Designing a helical minibinder against riboflavin synthase

The target, bacterial riboflavin synthase: MQGHVDGVGEVVRVEREGDHVLLDVRLPRVVRDVTVLHGSIAMGGVSLTVNAMPEPDVAQVALIPYTWEVTNLRDLTPGDGVNLEGDMLGKFVVEYLERTGRGGPRPGE

The 72-residue starting binder: SNLDEEEIIELKERIKGVKKAIEKEKKQKEEYLAFAKSIGDIEKYYEAKSYKEYNISLLKEILPDLEEELNQ

In silico complex, binder last:
């Protein structure tokens, strides 16, 4: 997959919730504009699902124990920067529509 | 057919990218739905399932159109 970094986010909260870790990251505009609830976001090269958006520019992901322990995400604390890549699905769909001139479905509202 | 060599290479790379996106979305769906189920959040489970299944279907609709372009 594309290893392209779209921007750097700021970790604002790390909380253990039972067997999962909740990670809240503040998003730069270019990433925020393509980030939606239940959509995808890559953080530190790990593709994750947006679990919640506590603020319009903050995305929360839920990290299962395996992902937390085997990635560099486990070292993150509030104030740290994390490389972000926005949802690639929207990019593929928009590019396809522009090339073909077809109306197409949109990811989420 | 009507595509030059550069266009064929670009189209093949795009097809490869869409295929990878489908597999990535399927894996993400499986993992996130397991999370939502593990916390007993039925609404979160349902909403995420619908969204991710729709995304997968969109990507699957793009793929045959791209492959048809390659054959023209």
């Amino acid at each position: 997959m594309q290893g392209h970094v779209d921007g750097v986010g700021e970790v604002v909260r790390v909380e253990r919730e039972g067997d999962h870790v909740l990670l809240d990251v503040r998003l730069p505009r270019v990433v925020r504009d393509v980030t939606v609830l239940h959509g995808s976001i890559a953080m530190g090269g790990v593709s994750l699902t947006v679990n919640a958006m506590p603020e319009p520019d903050v995305a929360q992901v839920a990290l299962i124990p395996y992902t937390w322990e085997v990635t560099n995400l486990r070292d993150l604390t509030p104030g740290d920067g994390v490389n972000l890549e926005g949802d690639m699905l929207g990019k593929f769909v928009v590019e396809y529509l522009e090339r073909t001139g077809r109306g197409g479905p949109r990811p989420g509202e | 057919s009507n595509l030059d060599e550069e266009e064929i290479i670009e189209l093949k790379e795009r097809i490869k990218g869409v295929k990878k996106a489908i597999e990535k979305e399927k894996k993400q769906k499986e993992e996130y739905l397991a999370f939502a189920k593990s916390i007993g959040d039925i609404e979160k489970y349902y909403e995420a399932k619908s969204y991710k299944e729709y995304n997968i279907s969109l990507l699957k609709e793009i793929l045959p159109d791209l492959e048809e372009e390659l054959n023209q």

The binder lays two helices across a site with two parts. One is a largely polar stretch of target strands, including H20, H38, S40, S47, T49 and N51. The other is a target helix that presents L89, F92, V93 and Y96, with charged E95 and R99 alongside. All structures and binding outcomes here are computed predictions, not measurements. Each mutant carries edits to the binder and is compared with the incumbent, the best design so far.

1. K20R/K52R. Binder K20 has no lasting contact, while K52, on helix 2, hydrogen-bonds to target T49 and the backbone of H38. The pair seems not to matter for predicted binding, and the incumbent stays. R20 remains idle. R52 keeps both bonds and adds others to target S40 and the G39 backbone, but a few contacts lapse elsewhere. Either long, positive donor apparently suits this spot.

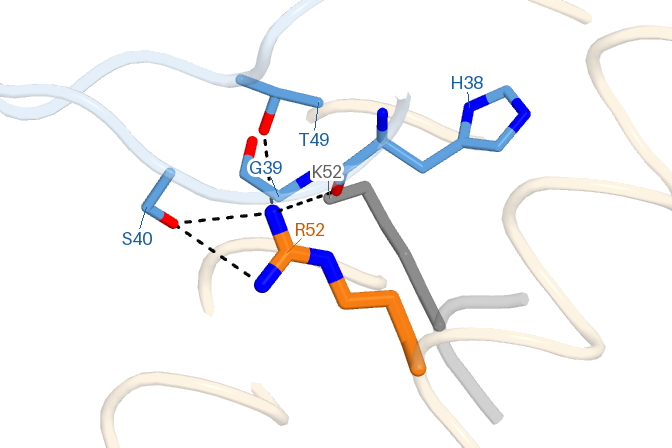
K52R beside target H38, G39, S40 and T49, with the old side chain gray, the new one orange and target residues blue. Here and below, any dashes link polar atoms that lie close in one sampled model; the text counts only contacts that most of the models share.

2. G17S/A48I. Binder G17 grazes target F92, and A48 sits against target H38. Modelled with the target, this mutant is seemingly a weaker binder and is dropped. It has no reliable pose to inspect. Both edits enlarge very small residues facing the target, so crowding is plausible at either.

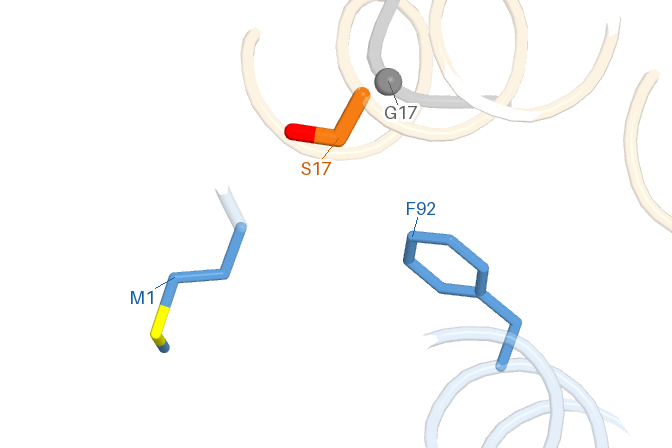
G17S with target M1 and F92.

3. F35N/L58F. Binder F35 packs against target H20 and A62, while L58 only brushes target P105. Introduced into the incumbent, the edits produce a large loss in predicted binding, and the model cannot place the binder with confidence. Asparagine gives up a broad nonpolar face, which is a likely cost, although the new ring at 58 may contribute.

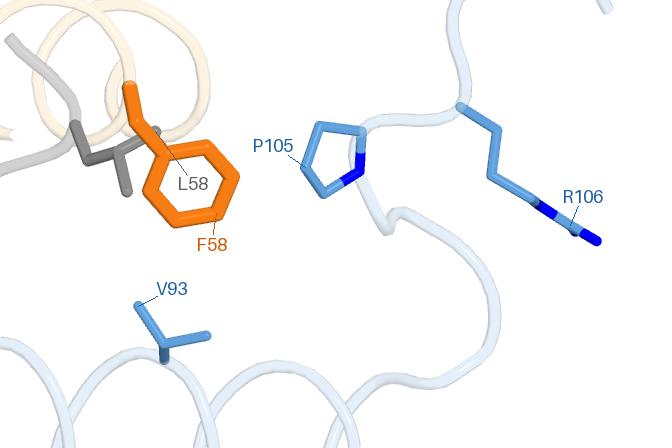
L58F with target V93, P105 and R106.

4. K20A/Y32F. Binder K20 is free of the target, whereas Y32 lies on target T49 and N51 and hydrogen-bonds to the latter. These edits seem to make no difference to predicted binding and are not kept. F32 preserves the packing without the bond, and binder E47 also loses its bond to target H38. I infer that the ring at 32 matters more than its hydroxyl.

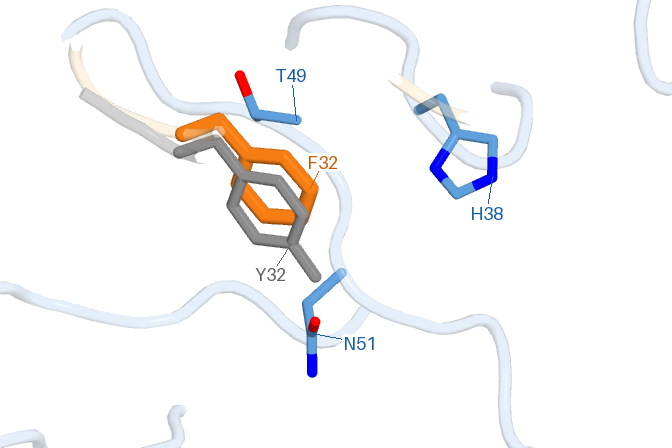
Y32F with target H38, T49 and N51.

5. Y32R/L59F. This mutant replaces the binder ring over target T49 and N51, along with the leucine that meets target L89. It is predicted to be a much weaker binder, and no dependable pose emerges. Arginine puts a flexible, charged chain where a flat ring lay, and phenylalanine may be too bulky against the target helix. Either could explain the loss.

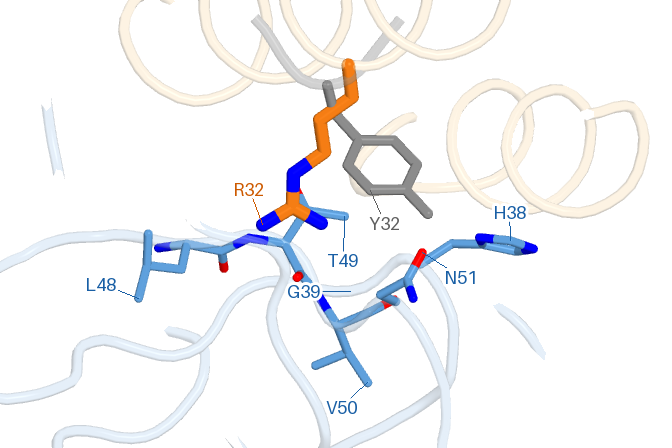
Y32R, laid onto the earlier design's pose, with target H38, G39, L48, T49, V50 and N51.

6. E25Q/Q28Y. Binder E25 just reaches target S40. Q28 hydrogen-bonds to target S40, S47 and T49 and rests on L48. The edits bring a steep drop in predicted binding, leaving the placement uncertain. Glutamate to glutamine preserves shape, so I suspect the tyrosine, whose rigid ring may not fit so close to the strands.

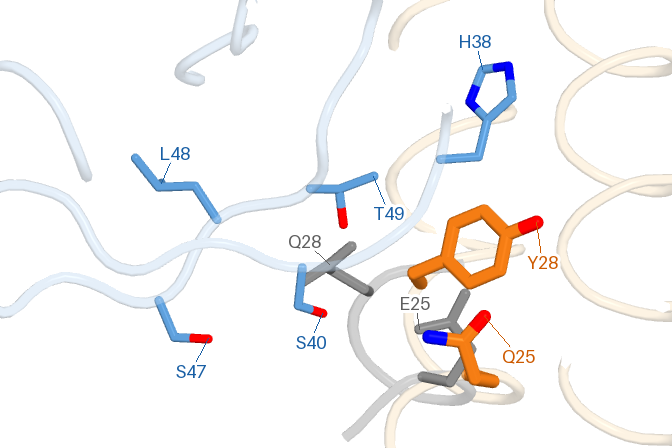
Q28Y and E25Q with target H38, S40, S47, L48 and T49.

7. R14T/L58M. Binder R14 forms a salt bridge with target E95 but also lies near positive R99; L58 skims target P105. Predicted binding seems unaffected, so the incumbent stands. T14 hardly reaches the target, and M58 picks up target V93 as binder I62 lets it go. The salt bridge may be worth little because repulsion from R99 offsets it, though the two edits could also be cancelling.

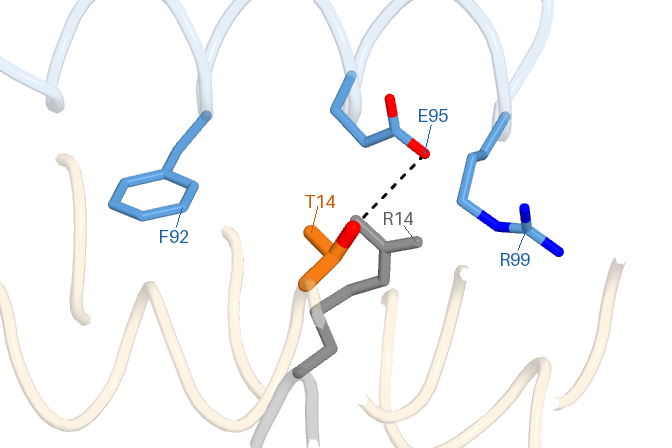
R14T with target F92, E95 and R99.

8. Y32T/K44N. Binder Y32 and K44 converge on target N51, the lysine bonding to both its side chain and its backbone. In the modelled complex, the mutant looks like a weaker binder and is set aside. T32 bonds to target T49 but no longer reaches N51, and N44 keeps only the side-chain bond. Binder Q28 loses contacts too. The shorter residues probably leave N51 poorly covered.

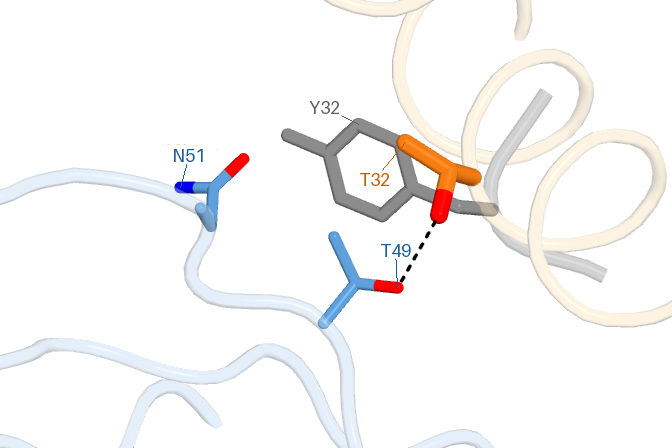
Y32T with target T49 and N51.

9. K20F/A48L. Binder K20 makes no steady contact, and A48 touches target H38. Together the edits produce a loss in predicted binding. F20 stays clear of the target and L48 still meets H38, but binder Y32 leaves target N51 for the backbone of A62. Since other residues at 20 were tolerated, and both enlargements at 48 came in weaker mutants, the likelier cause is too much bulk against H38.

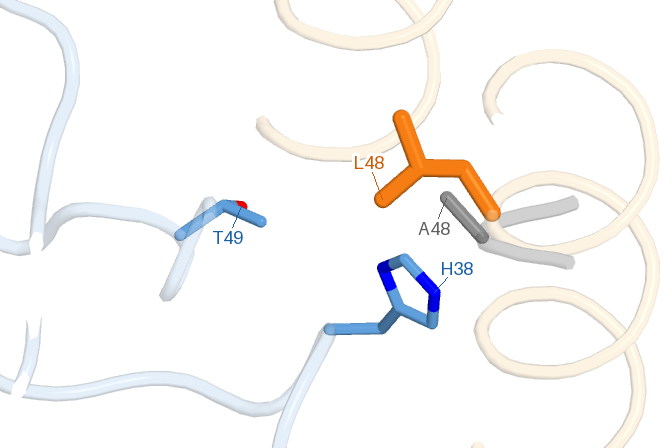
A48L with target H38 and T49.

10. F35I/S38N. Binder F35 covers target H20 and A62, while binder S38 has no regular partner. The pair seems to hurt predicted binding badly, and the pose becomes unreliable. Isoleucine is still hydrophobic, but it is shorter and branches near the backbone. With the earlier asparagine, this suggests that 35 needs a ring's reach and flatness, although neither edit was tested alone.

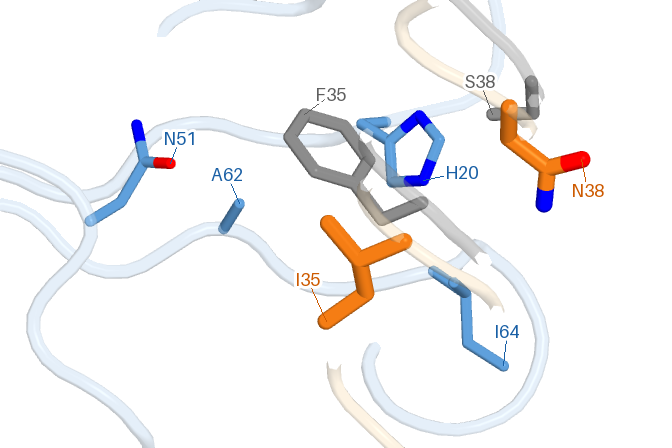
F35I and S38N with target H20, N51, A62 and I64.

11. K24I/Q28L. Binder K24 leans on target S47, and Q28 holds the hydrogen bonds to target S40, S47 and T49. The mutant is predicted to bind more strongly and becomes the incumbent. I24 only grazes S47, while L28 packs on target S47 and L48 with no side-chain bonds at all. Burying an amide costs it its bonds to water, so a compact nonpolar group may be the better bargain here. Isoleucine's share of the gain is unresolved.

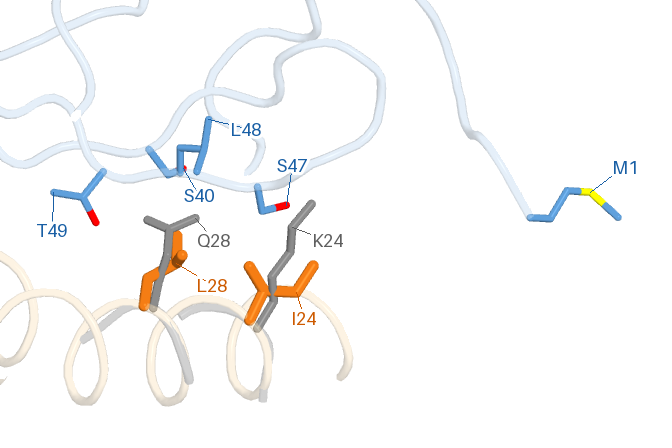
Q28L and K24I with target M1, S40, S47, L48 and T49.

12. F35Y/N55A. Binder F35 rests on target H20 and A62, and N55 on target L89. Introduced into the incumbent, these edits produce a gain in predicted binding and are carried forward. Y35 and A55 keep the same partners. Binder A21 and I24 now reach target M88 and E25 bonds to target S40, while binder D65 loses its salt bridge to target R102. Tyrosine preserves the ring, and alanine favors a helix and removes an amide beside a leucine, so the pair may let the binder seat more closely.

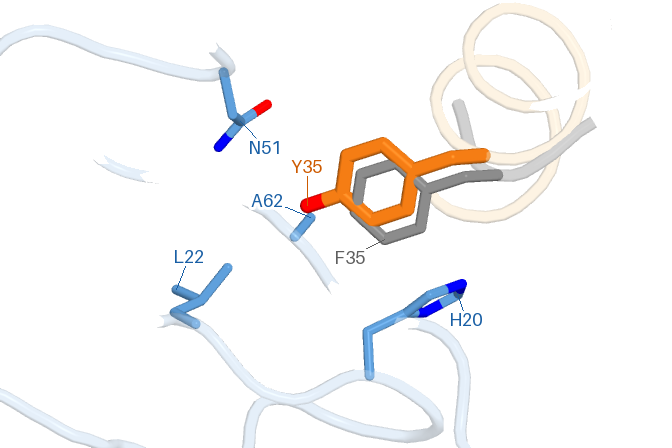
F35Y with target H20, L22, N51 and A62.

13. L28F/L58I. Binder L28 sits on target S47 and L48, and L58 now packs against target V93. The edits seem very damaging to predicted binding, with no trustworthy pose, and are discarded. As with tyrosine, a ring at 28 may overfill the space. Isoleucine at 58 could add to the trouble, since its branching is less comfortable in a helix.

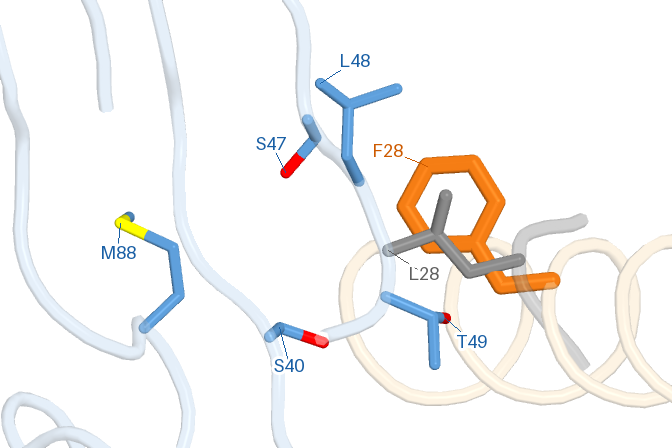
L28F with target S40, S47, L48, T49 and M88.

14. E47Q/L58Y. Binder E47 lies against target H38, and L58 against target V93. Modelled in the complex, the mutant is seemingly a weaker binder, so the incumbent holds. Both new residues keep those partners, and the contacts do not explain the loss. Removing a negative charge beside histidine or adding bulk at 58 might be responsible.

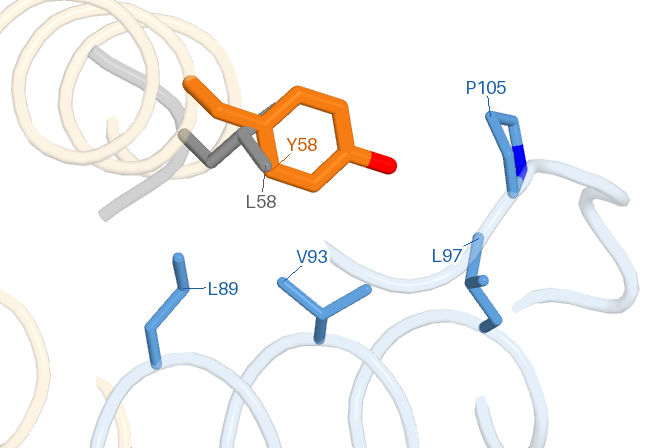
L58Y with target L89, V93, L97 and P105.

15. K52E/E69R. Binder K52 bonds to target T49 and the H38 backbone, and E69 pairs with target R99. Reversing both charges produces a large loss in predicted binding. E52 falls out of contact, as one might expect of a group that cannot donate a hydrogen bond to a backbone carbonyl. R69 faces R99 with the same charge. Binder K29 takes up the H38 backbone and D65 bridges to R99, losing its bond to target Y96, but this rearrangement apparently does not compensate.

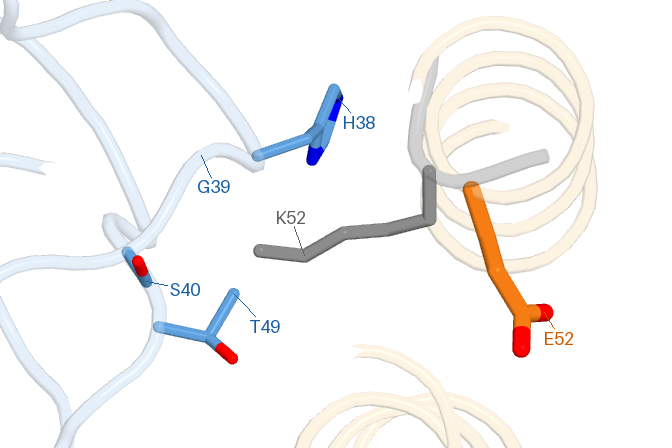
K52E with target H38, G39, S40 and T49.

16. L28M/E61R. Binder L28 contacts target S47 and L48, while E61 has no stable partner. The pair seems to weaken predicted binding sharply. M28 spreads onto target S40 and T49 as well, yet binder A21 and I24 both lose target M88. The longer chain may prop helix 1 away from the surface. R61 barely reaches target Y96, but it adds positive charge toward an arginine-rich region and could share the blame.

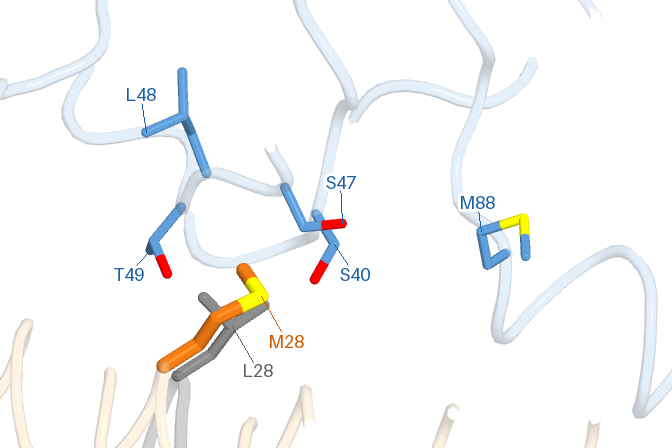
L28M with target S40, S47, L48, T49 and M88.

17. L59Q/I62N. Binder L59 packs on target L89 and V93, and I62 on target F92, V93 and Y96. This mutant is predicted to be a far weaker binder, and the model finds no convincing placement. Both edits put amides against a hydrophobic face with little to hydrogen-bond to, which probably undoes the packing between the helices.

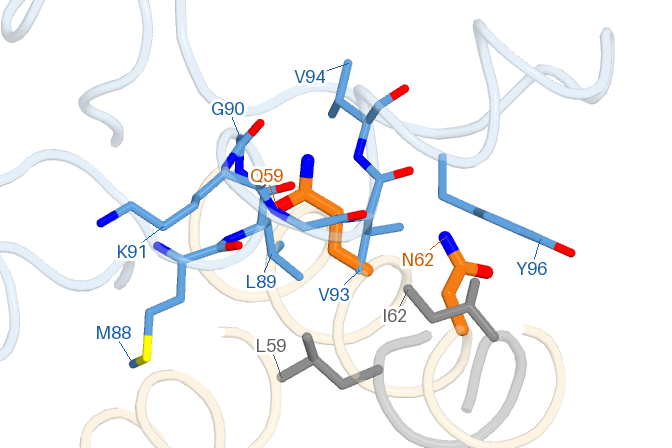
L59Q and I62N, laid onto the earlier design's pose, with target M88, L89, G90, K91, F92, V93, V94 and Y96.

The best design is mutant 12, which carries K24I/Q28L/F35Y/N55A. It is predicted to bind far better than the starting design, and its interface is modelled with confidence.

Its sequence: SNLDEEEIIELKERIKGVKKAIEIEKKLKEEYLAYAKSIGDIEKYYEAKSYKEYAISLLKEILPDLEEELNQ

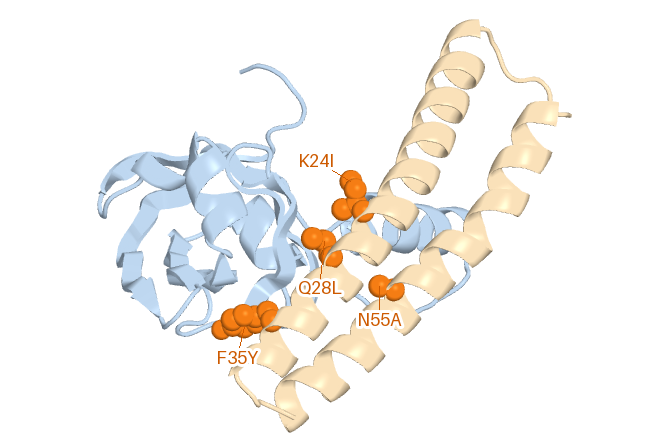
The whole final complex, with the target pale blue, the binder pale orange and side chains that differ from the start as orange spheres.

The predictions favor a binder that covers the target helix, from M88 to Y96, with nonpolar side chains. Binder V18, A21 and I24 do this from helix 1, and A55, L58, L59, I62 and L66 from helix 2. Methionine appears tolerable at 58, but mutants with rings at 58 or 59, or amides at 59 and 62, fared worse.

Over the target strands, shape seems to count for more than the number of hydrogen bonds. The predictions favor leucine at binder 28 against target S47 and L48, with nothing longer or aromatic. They favor rings at binder 32, over target T49 and N51, and at 35, over target H20 and A62. Binder 48 is best kept small beside target H38.

The polar contacts to preserve are lysine or arginine at binder 52 for the target H38 backbone and T49, a long donor at 44 for target N51, and an acid at 69 facing target R99. Binder 14 and 20 look more forgiving. Because every edit came paired, these preferences are inferences, but together they argue against crowding the strands, making the hydrophobic face polar, or reversing the charges at 52 and 69.